The target is S-protein homolog 13 (SPH13) from Arabidopsis thaliana.

Target sequence: GRLELKNEISGVASVRKAKLAVRCWSNEDDLGWNMLKPKQSRIWKFTTMNMWPFQKTEFRCQFRSGFGTTNEDVVTVFSVKDGFRKQCGVGGDECFWVAKRDGFYLRRIVKDGGGDSRKKYVDVLKSKWVWKW

Starting nanobody sequence: QVQLQESGGGLVQAGGSLRLSCAASGFTFDEYIMGWYRQAPGKEREFVAAINTNDMTWYADSVKGRFTISRDNAKNTVYLQMNSLKPEDTAVYYCATINMDQEDWEYKFDHWGQGTQVTVSS

In silico complex, binder last:
Amino acid sequence: GRLELKNEISGVASVRKAKLAVRCWSNEDDLGWNMLKPKQSRIWKFTTMNMWPFQKTEFRCQFRSGFGTTNEDVVTVFSVKDGFRKQCGVGGDECFWVAKRDGFYLRRIVKDGGGDSRKKYVDVLKSKWVWKW
Amino acid sequence: QVQLQESGGGLVQAGGSLRLSCAASGFTFDEYIMGWYRQAPGKEREFVAAINTNDMTWYADSVKGRFTISRDNAKNTVYLQMNSLKPEDTAVYYCATINMDQEDWEYKFDHWGQGTQVTVSS
Repeated sequence: GRLELKNEISGVASVRKAKLAVRCWSNEDDLGWNMLKPKQSRIWKFTTMNMWPFQKTEFRCQFRSGFGTTNEDVVTVFSVKDGFRKQCGVGGDECFWVAKRDGFYLRRIVKDGGGDSRKKYVDVLKSKWVWKW
Repeated sequence: QVQLQESGGGLVQAGGSLRLSCAASGFTFDEYIMGWYRQAPGKEREFVAAINTNDMTWYADSVKGRFTISRDNAKNTVYLQMNSLKPEDTAVYYCATINMDQEDWEYKFDHWGQGTQVTVSS
């Protein structure tokens, strides 16, 4: 499996406003808070087998942007559950998430994107940036 | 340099209304979360309302349904419409920017104005 989280926040006057703080964890990894610069990605590659110890079955993240947080404080960004994997698009083994100025998006790769390009995608809004006090 | 100037405060009877304005300069206004807090004598500051760059709004429970925050990015101005005012709303009201602290990643009031007094008589 593959999980990618990319910061595409742009169209801002200050680099400070384009930074994205993320905290992501799985059963095996907790990296704490890390900062993603504009256009920077974090990529996790893993095996989604049902056999122990290869049970990286769920990744969860918290987000803080210059424009707010996601509506849910903790967002599941990858899960082996069938209902979740179908949302990630073809195959369901790779999930791509993109932060933009207006919110947090799931990037779905589609084969029939209206041209001969093999890698067309559609960005689906999952949460506008909100702010909770 | 960031400048925030509140106006529109005053003395009003309970049940009345006021509209506060906050003129902003010295920063790119449409990139900032803007908010209002208030402070009564002898009390800690209290969050009142915030509005982000997507016009999403947030209110303290004590003011929900009575207060409305809005922004006009063309005028670099944030507003607080206060209806059904109560004596417990009496405070100095401050306009502020809200920003993510890069050391602990928490949202904090970053810059604030001089405040405007709101007094609600019974």

All structures and changes in binding described here are computed, and none has been checked by experiment.

## Candidate 1: A50I/N52T

A50I/N52T comes out far behind the starting design in the prediction. In the nanobody's CDR2, Ala50 sits against target Trp131, and Asn52 hydrogen-bonds to the backbone of target Trp129. The variant cannot be placed reliably. Both new side chains are β-branched and may crowd this spot, but their effects cannot be separated.

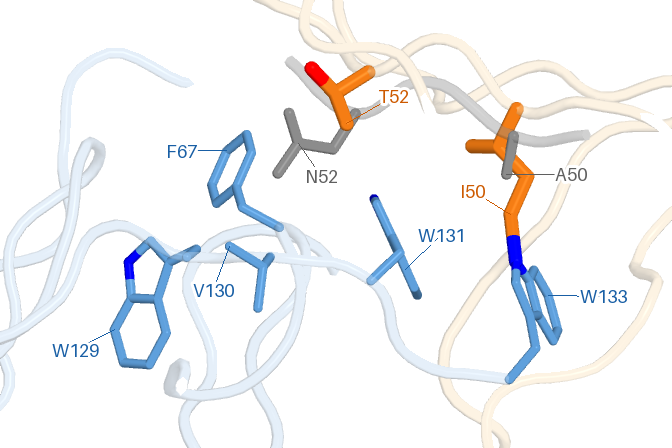
A50I/N52T near target Trp129 and Trp131, with old side chains gray, new ones orange and target residues blue. In every panel, a dashed line is a polar contact in that particular model; a bond that most other predictions lack is treated as absent in the text.

## Candidate 2: N52S/W58Y

N52S/W58Y comes out ahead in the prediction and becomes the working design. Ser52 gives up the bond to target Trp129 and only grazes Trp131. Tyr58 rests on target Trp131, whereas the tryptophan also reached Lys132 and Trp133. Elsewhere, binder Glu31 gains contact with target Phe67. The changes are mostly losses, so the contacts do not explain the improvement.

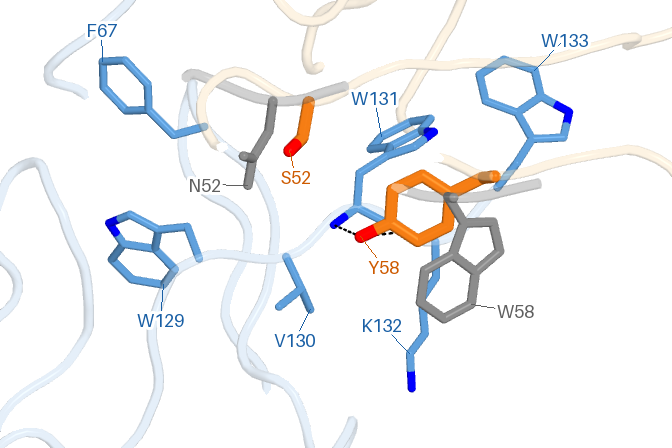
N52S/W58Y beside target Trp129, Trp131, Lys132 and Trp133.

## Candidate 3: N54W/M56Y

With N54W/M56Y, predicted binding falls behind the working design. Asn54 bonds to the backbone of target Trp129; Trp54 bonds to that of Arg101 and Asp102 instead, and both new rings reach target Lys128. Meanwhile, binder Ile98 and Phe109 come away from target Trp133, so accommodating these rings in CDR2 may cost CDR3 some of its fit.

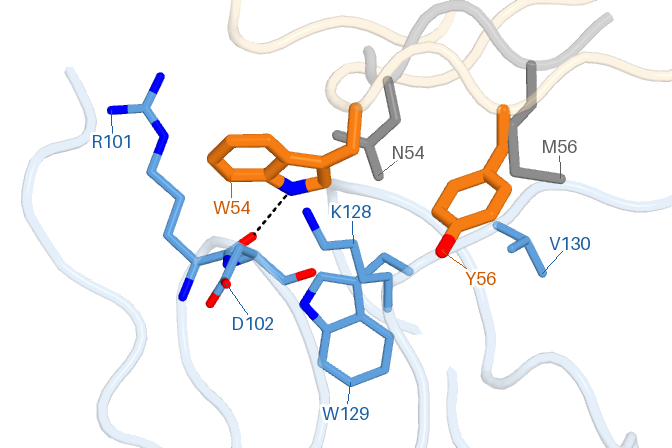
N54W/M56Y with target Arg101, Asp102, Lys128 and Val130.

## Candidate 4: E31D

The single CDR1 substitution E31D lands far behind in the prediction. Glu31 lies against target Val12, Ala13 and Phe67, hydrogen-bonds to the Ala13 backbone and forms a salt bridge with Arg101. With aspartate, no trustworthy pose emerges. The charge is unchanged, which suggests that glutamate's extra methylene is needed to reach these partners.

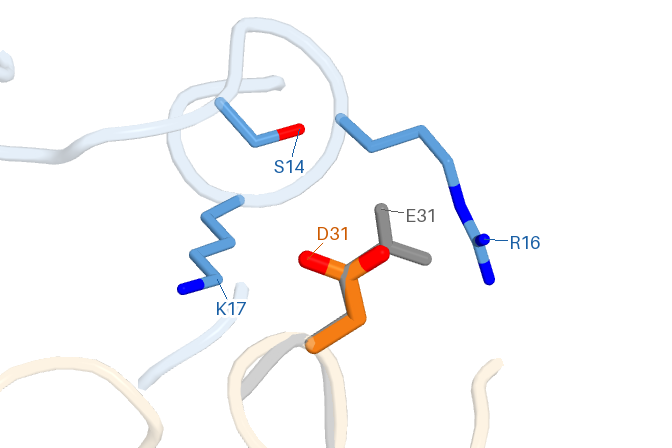
E31D near target Ser14, Arg16 and Lys17, with the old binder laid onto the new pose.

## Candidate 5: S52V

S52V puts the nanobody far behind in predicted binding. Ser52 only brushes target Trp131, yet valine leaves the binding mode uncertain. Like the threonine tried earlier, valine branches at the β-carbon, while serine and asparagine do not. There may be little room close to the backbone here.

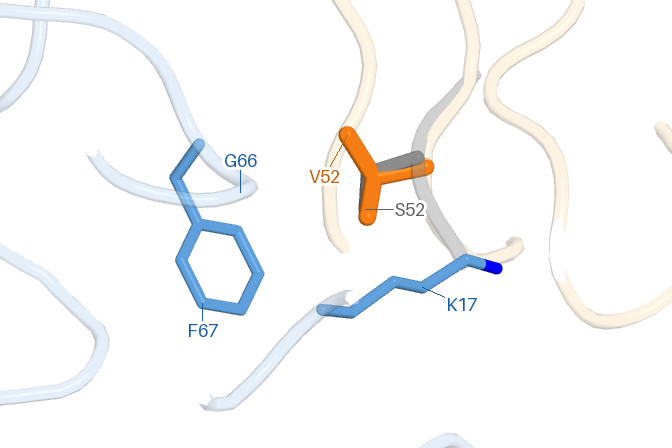
S52V near target Lys17, Gly66 and Phe67, with the old binder superposed on the new pose.

## Candidate 6: M56H/M100F

M56H/M100F moves far ahead in the prediction, and both substitutions are carried forward. The partners stay the same: target Val130 for His56, and target Ala21 and Arg64 for Phe100 in CDR3. Nearby, binder Gln102 picks up target Met35 and binder Trp105 adds target Asn34, while binder Asp30 regains a salt bridge to target Arg101. A rigid phenyl ring may seat CDR3 better than flexible methionine does, though His56 could share the credit.

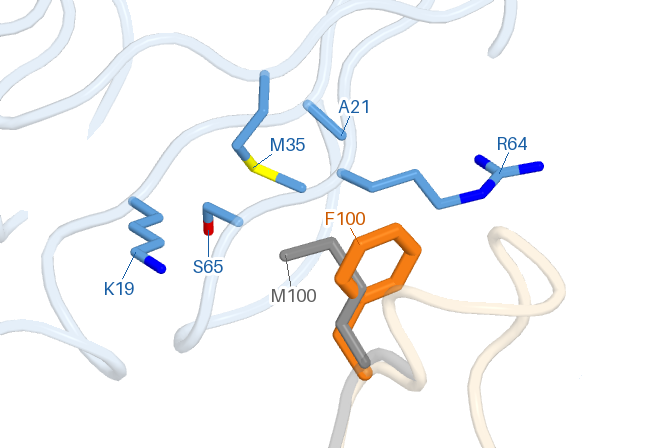
M100F against target Ala21, Met35 and Arg64.

## Candidate 7: N54A/Y107W

The prediction places N54A/Y107W far behind. Alanine cannot make Asn54's hydrogen bonds to the backbone of target Asp102 and Trp129. Trp107 still lies against target Arg64, Gly68 and Trp131, but lacks Tyr107's bonds to the backbone of target Ser65 and Gly68. The loss of polar anchors probably matters, though either substitution could dominate.

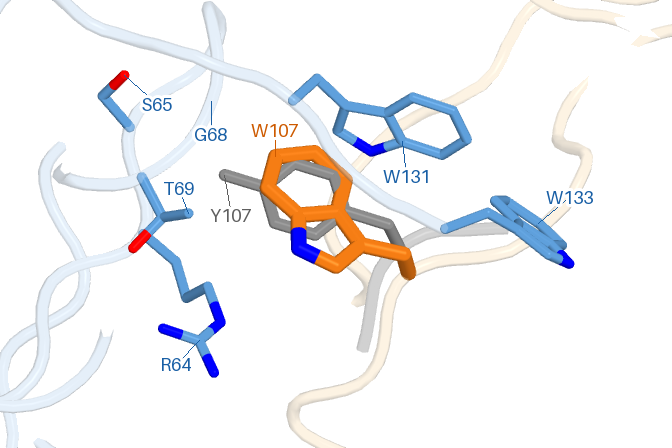
Y107W among target Arg64, Ser65, Gly68 and Trp131.

## Candidate 8: I98M/F100M

I98M/F100M trails the working design by a wide predicted margin. Ile98 had rested on target Trp131, and Phe100 on target Ala21 and Arg64; the new complex is too uncertain to interpret. Restoring Met100 undoes part of candidate 6, but the change at position 98 could also be responsible.

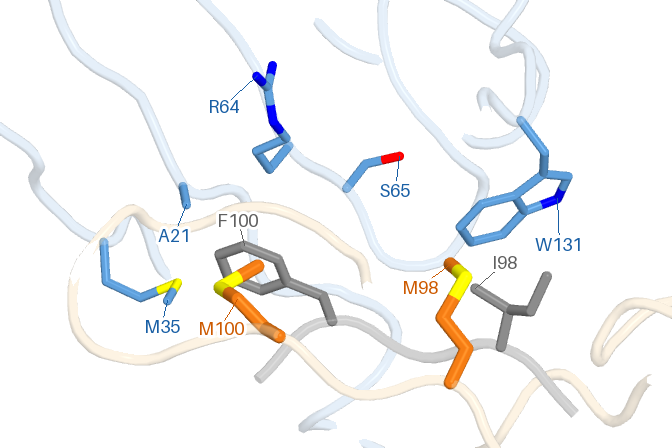
I98M/F100M with target Ala21, Arg64 and Trp131.

## Candidate 9: I98N

On its own, I98N comes out far behind in the prediction. An amide replaces the hydrocarbon that met target Trp131, and no dependable pose is found. Since the two side chains are broadly similar in size, the likely problem is polarity against the indole ring.

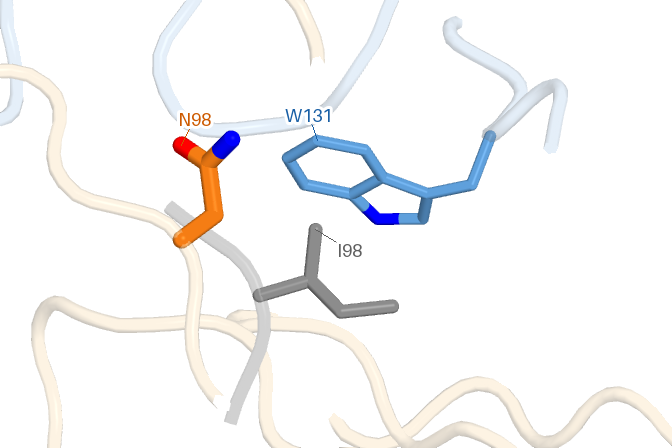
I98N beside target Trp131.

## Candidate 10: Q102L/F109V

Predicted binding drops far behind with Q102L/F109V. In the working design, Gln102 touches target Met35 and Phe109 meets target Trp133. The variant has no well-defined pose to compare. Valine may be too short to stand in for the phenyl ring, but leucine's effect is not isolated.

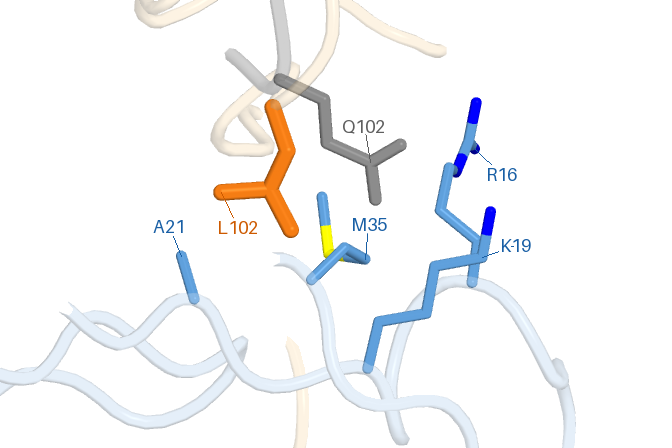
Q102L near target Lys19, Ala21 and Met35.

## Candidate 11: N99D/Q102F

The prediction places N99D/Q102F ahead, making it the working design. Asn99 hardly reached target Arg16 and Lys17, whereas Asp99 forms salt bridges with both. Phe102 keeps the contact with target Met35 and spreads across Lys19, Leu20 and Ala21. Binder Asp110 also pairs with target Arg16. An acid facing a basic helical patch and a ring lying along a strand both make chemical sense, and either may supply the gain.

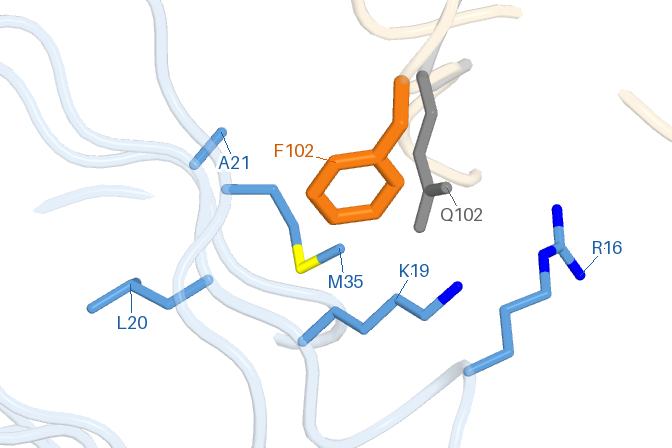
Q102F with target Lys19, Leu20, Ala21 and Met35.

## Candidate 12: I33Q/N54L

I33Q/N54L ends up far behind in the prediction. Ile33 spans target Phe67 and Trp131, but glutamine keeps only Trp131. Leu54 loses the bonds to the target backbone and merely skims Trp129. Binder Phe47 and Ala50 also leave target Trp131, suggesting that the hydrophobic cluster around it loosens.

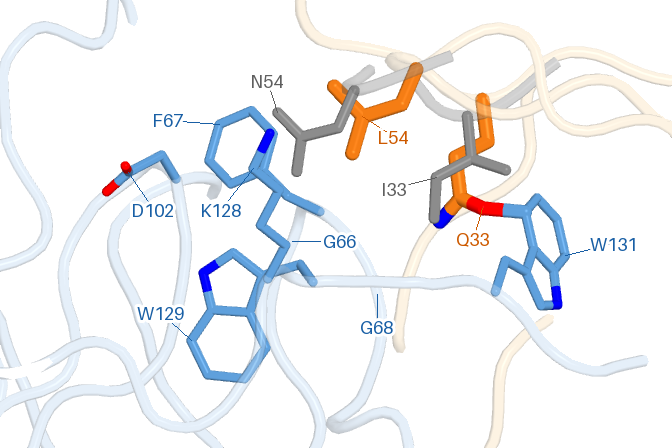
I33Q/N54L near target Phe67, Asp102, Trp129 and Trp131.

## Candidate 13: N54Y/H56F

N54Y/H56F comes out about level in the prediction, so the working design stays. Tyr54 exchanges asparagine's hydrogen bonds for a bond to the backbone of target Arg101 and contact with Phe67 and Asp102. Phe56 sits on target Val130 as histidine did. The gains and losses appear to cancel.

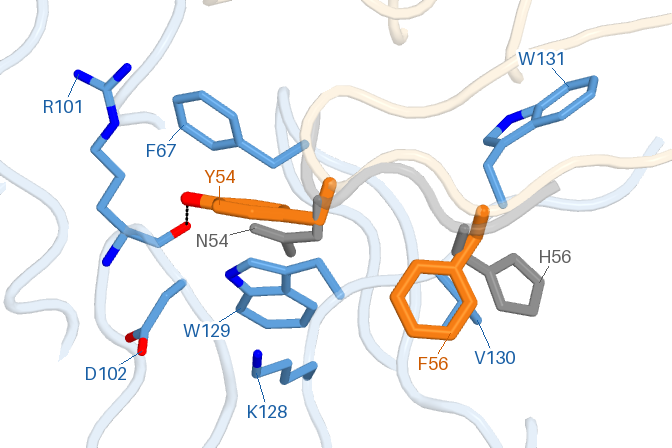
N54Y/H56F beside target Phe67, Arg101, Asp102 and Val130.

## Candidate 14: E31L/I98Y

With E31L/I98Y, the nanobody falls far behind in the prediction. Leu31 still touches target Val12 but loses the Ala13 hydrogen bond and the Arg101 salt bridge. Tyr98 reaches target Trp133 as well as Trp131, while binder Ile33 leaves target Phe67 and binder Phe47 leaves target Trp131. The missing carboxylate is a plausible cause, although the bulkier tyrosine may also disturb its neighbours.

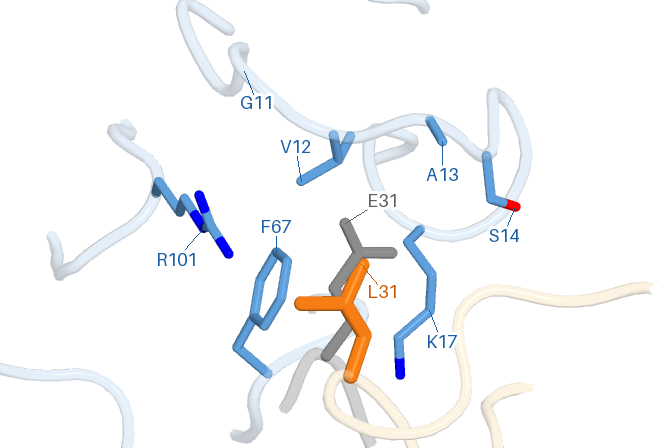
E31L among target Val12, Ala13, Lys17 and Arg101.

## The best design and what SPH13 wants

Candidate 11 is the best overall, far ahead of the start in predicted binding and with a confidently modelled interface. It carries N52S/M56H/W58Y/N99D/M100F/Q102F.

Final sequence: QVQLQESGGGLVQAGGSLRLSCAASGFTFDEYIMGWYRQAPGKEREFVAAISTNDHTYYADSVKGRFTISRDNAKNTVYLQMNSLKPEDTAVYYCATIDFDFEDWEYKFDHWGQGTQVTVSS

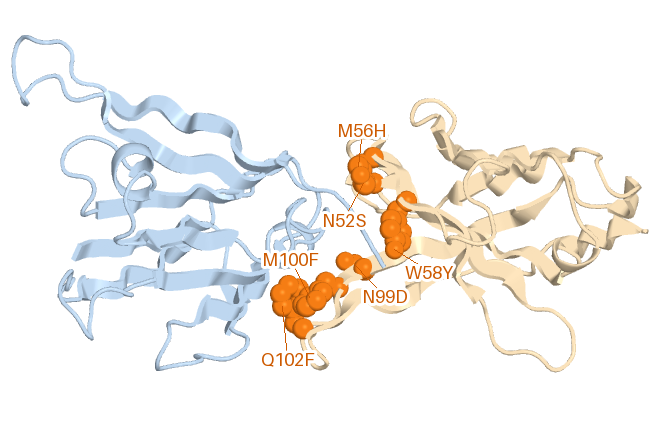
The whole final complex, with the target pale blue, the binder pale orange and side chains that differ from the start as orange spheres.

The predictions favor a hydrophobic surround for target Trp131 and Trp133, supplied by binder Ile33, Phe47, Ala50, Tyr58, Ile98 and Phe109. Binder Tyr107 joins this cluster and also bonds to the target backbone at Ser65 and Gly68. Aromatic rings at binder positions 100, 102 and 105 cover the strand surface around target Ala21 and Met35. Acids suit the basic patches, with binder Asp30 and Glu31 facing target Arg101, and binder Asp99 and Asp110 facing the target's Arg16–Lys17 segment.

In CDR2, the favored combination is serine at 52, a side chain at 54 that can hydrogen-bond to the target backbone, and histidine or perhaps phenylalanine at 56. Most of these preferences rest on paired substitutions. The clearest predicted penalties come from single ones, and they argue against shortening binder Glu31, placing β-branched valine at 52, or putting a polar amide at 98.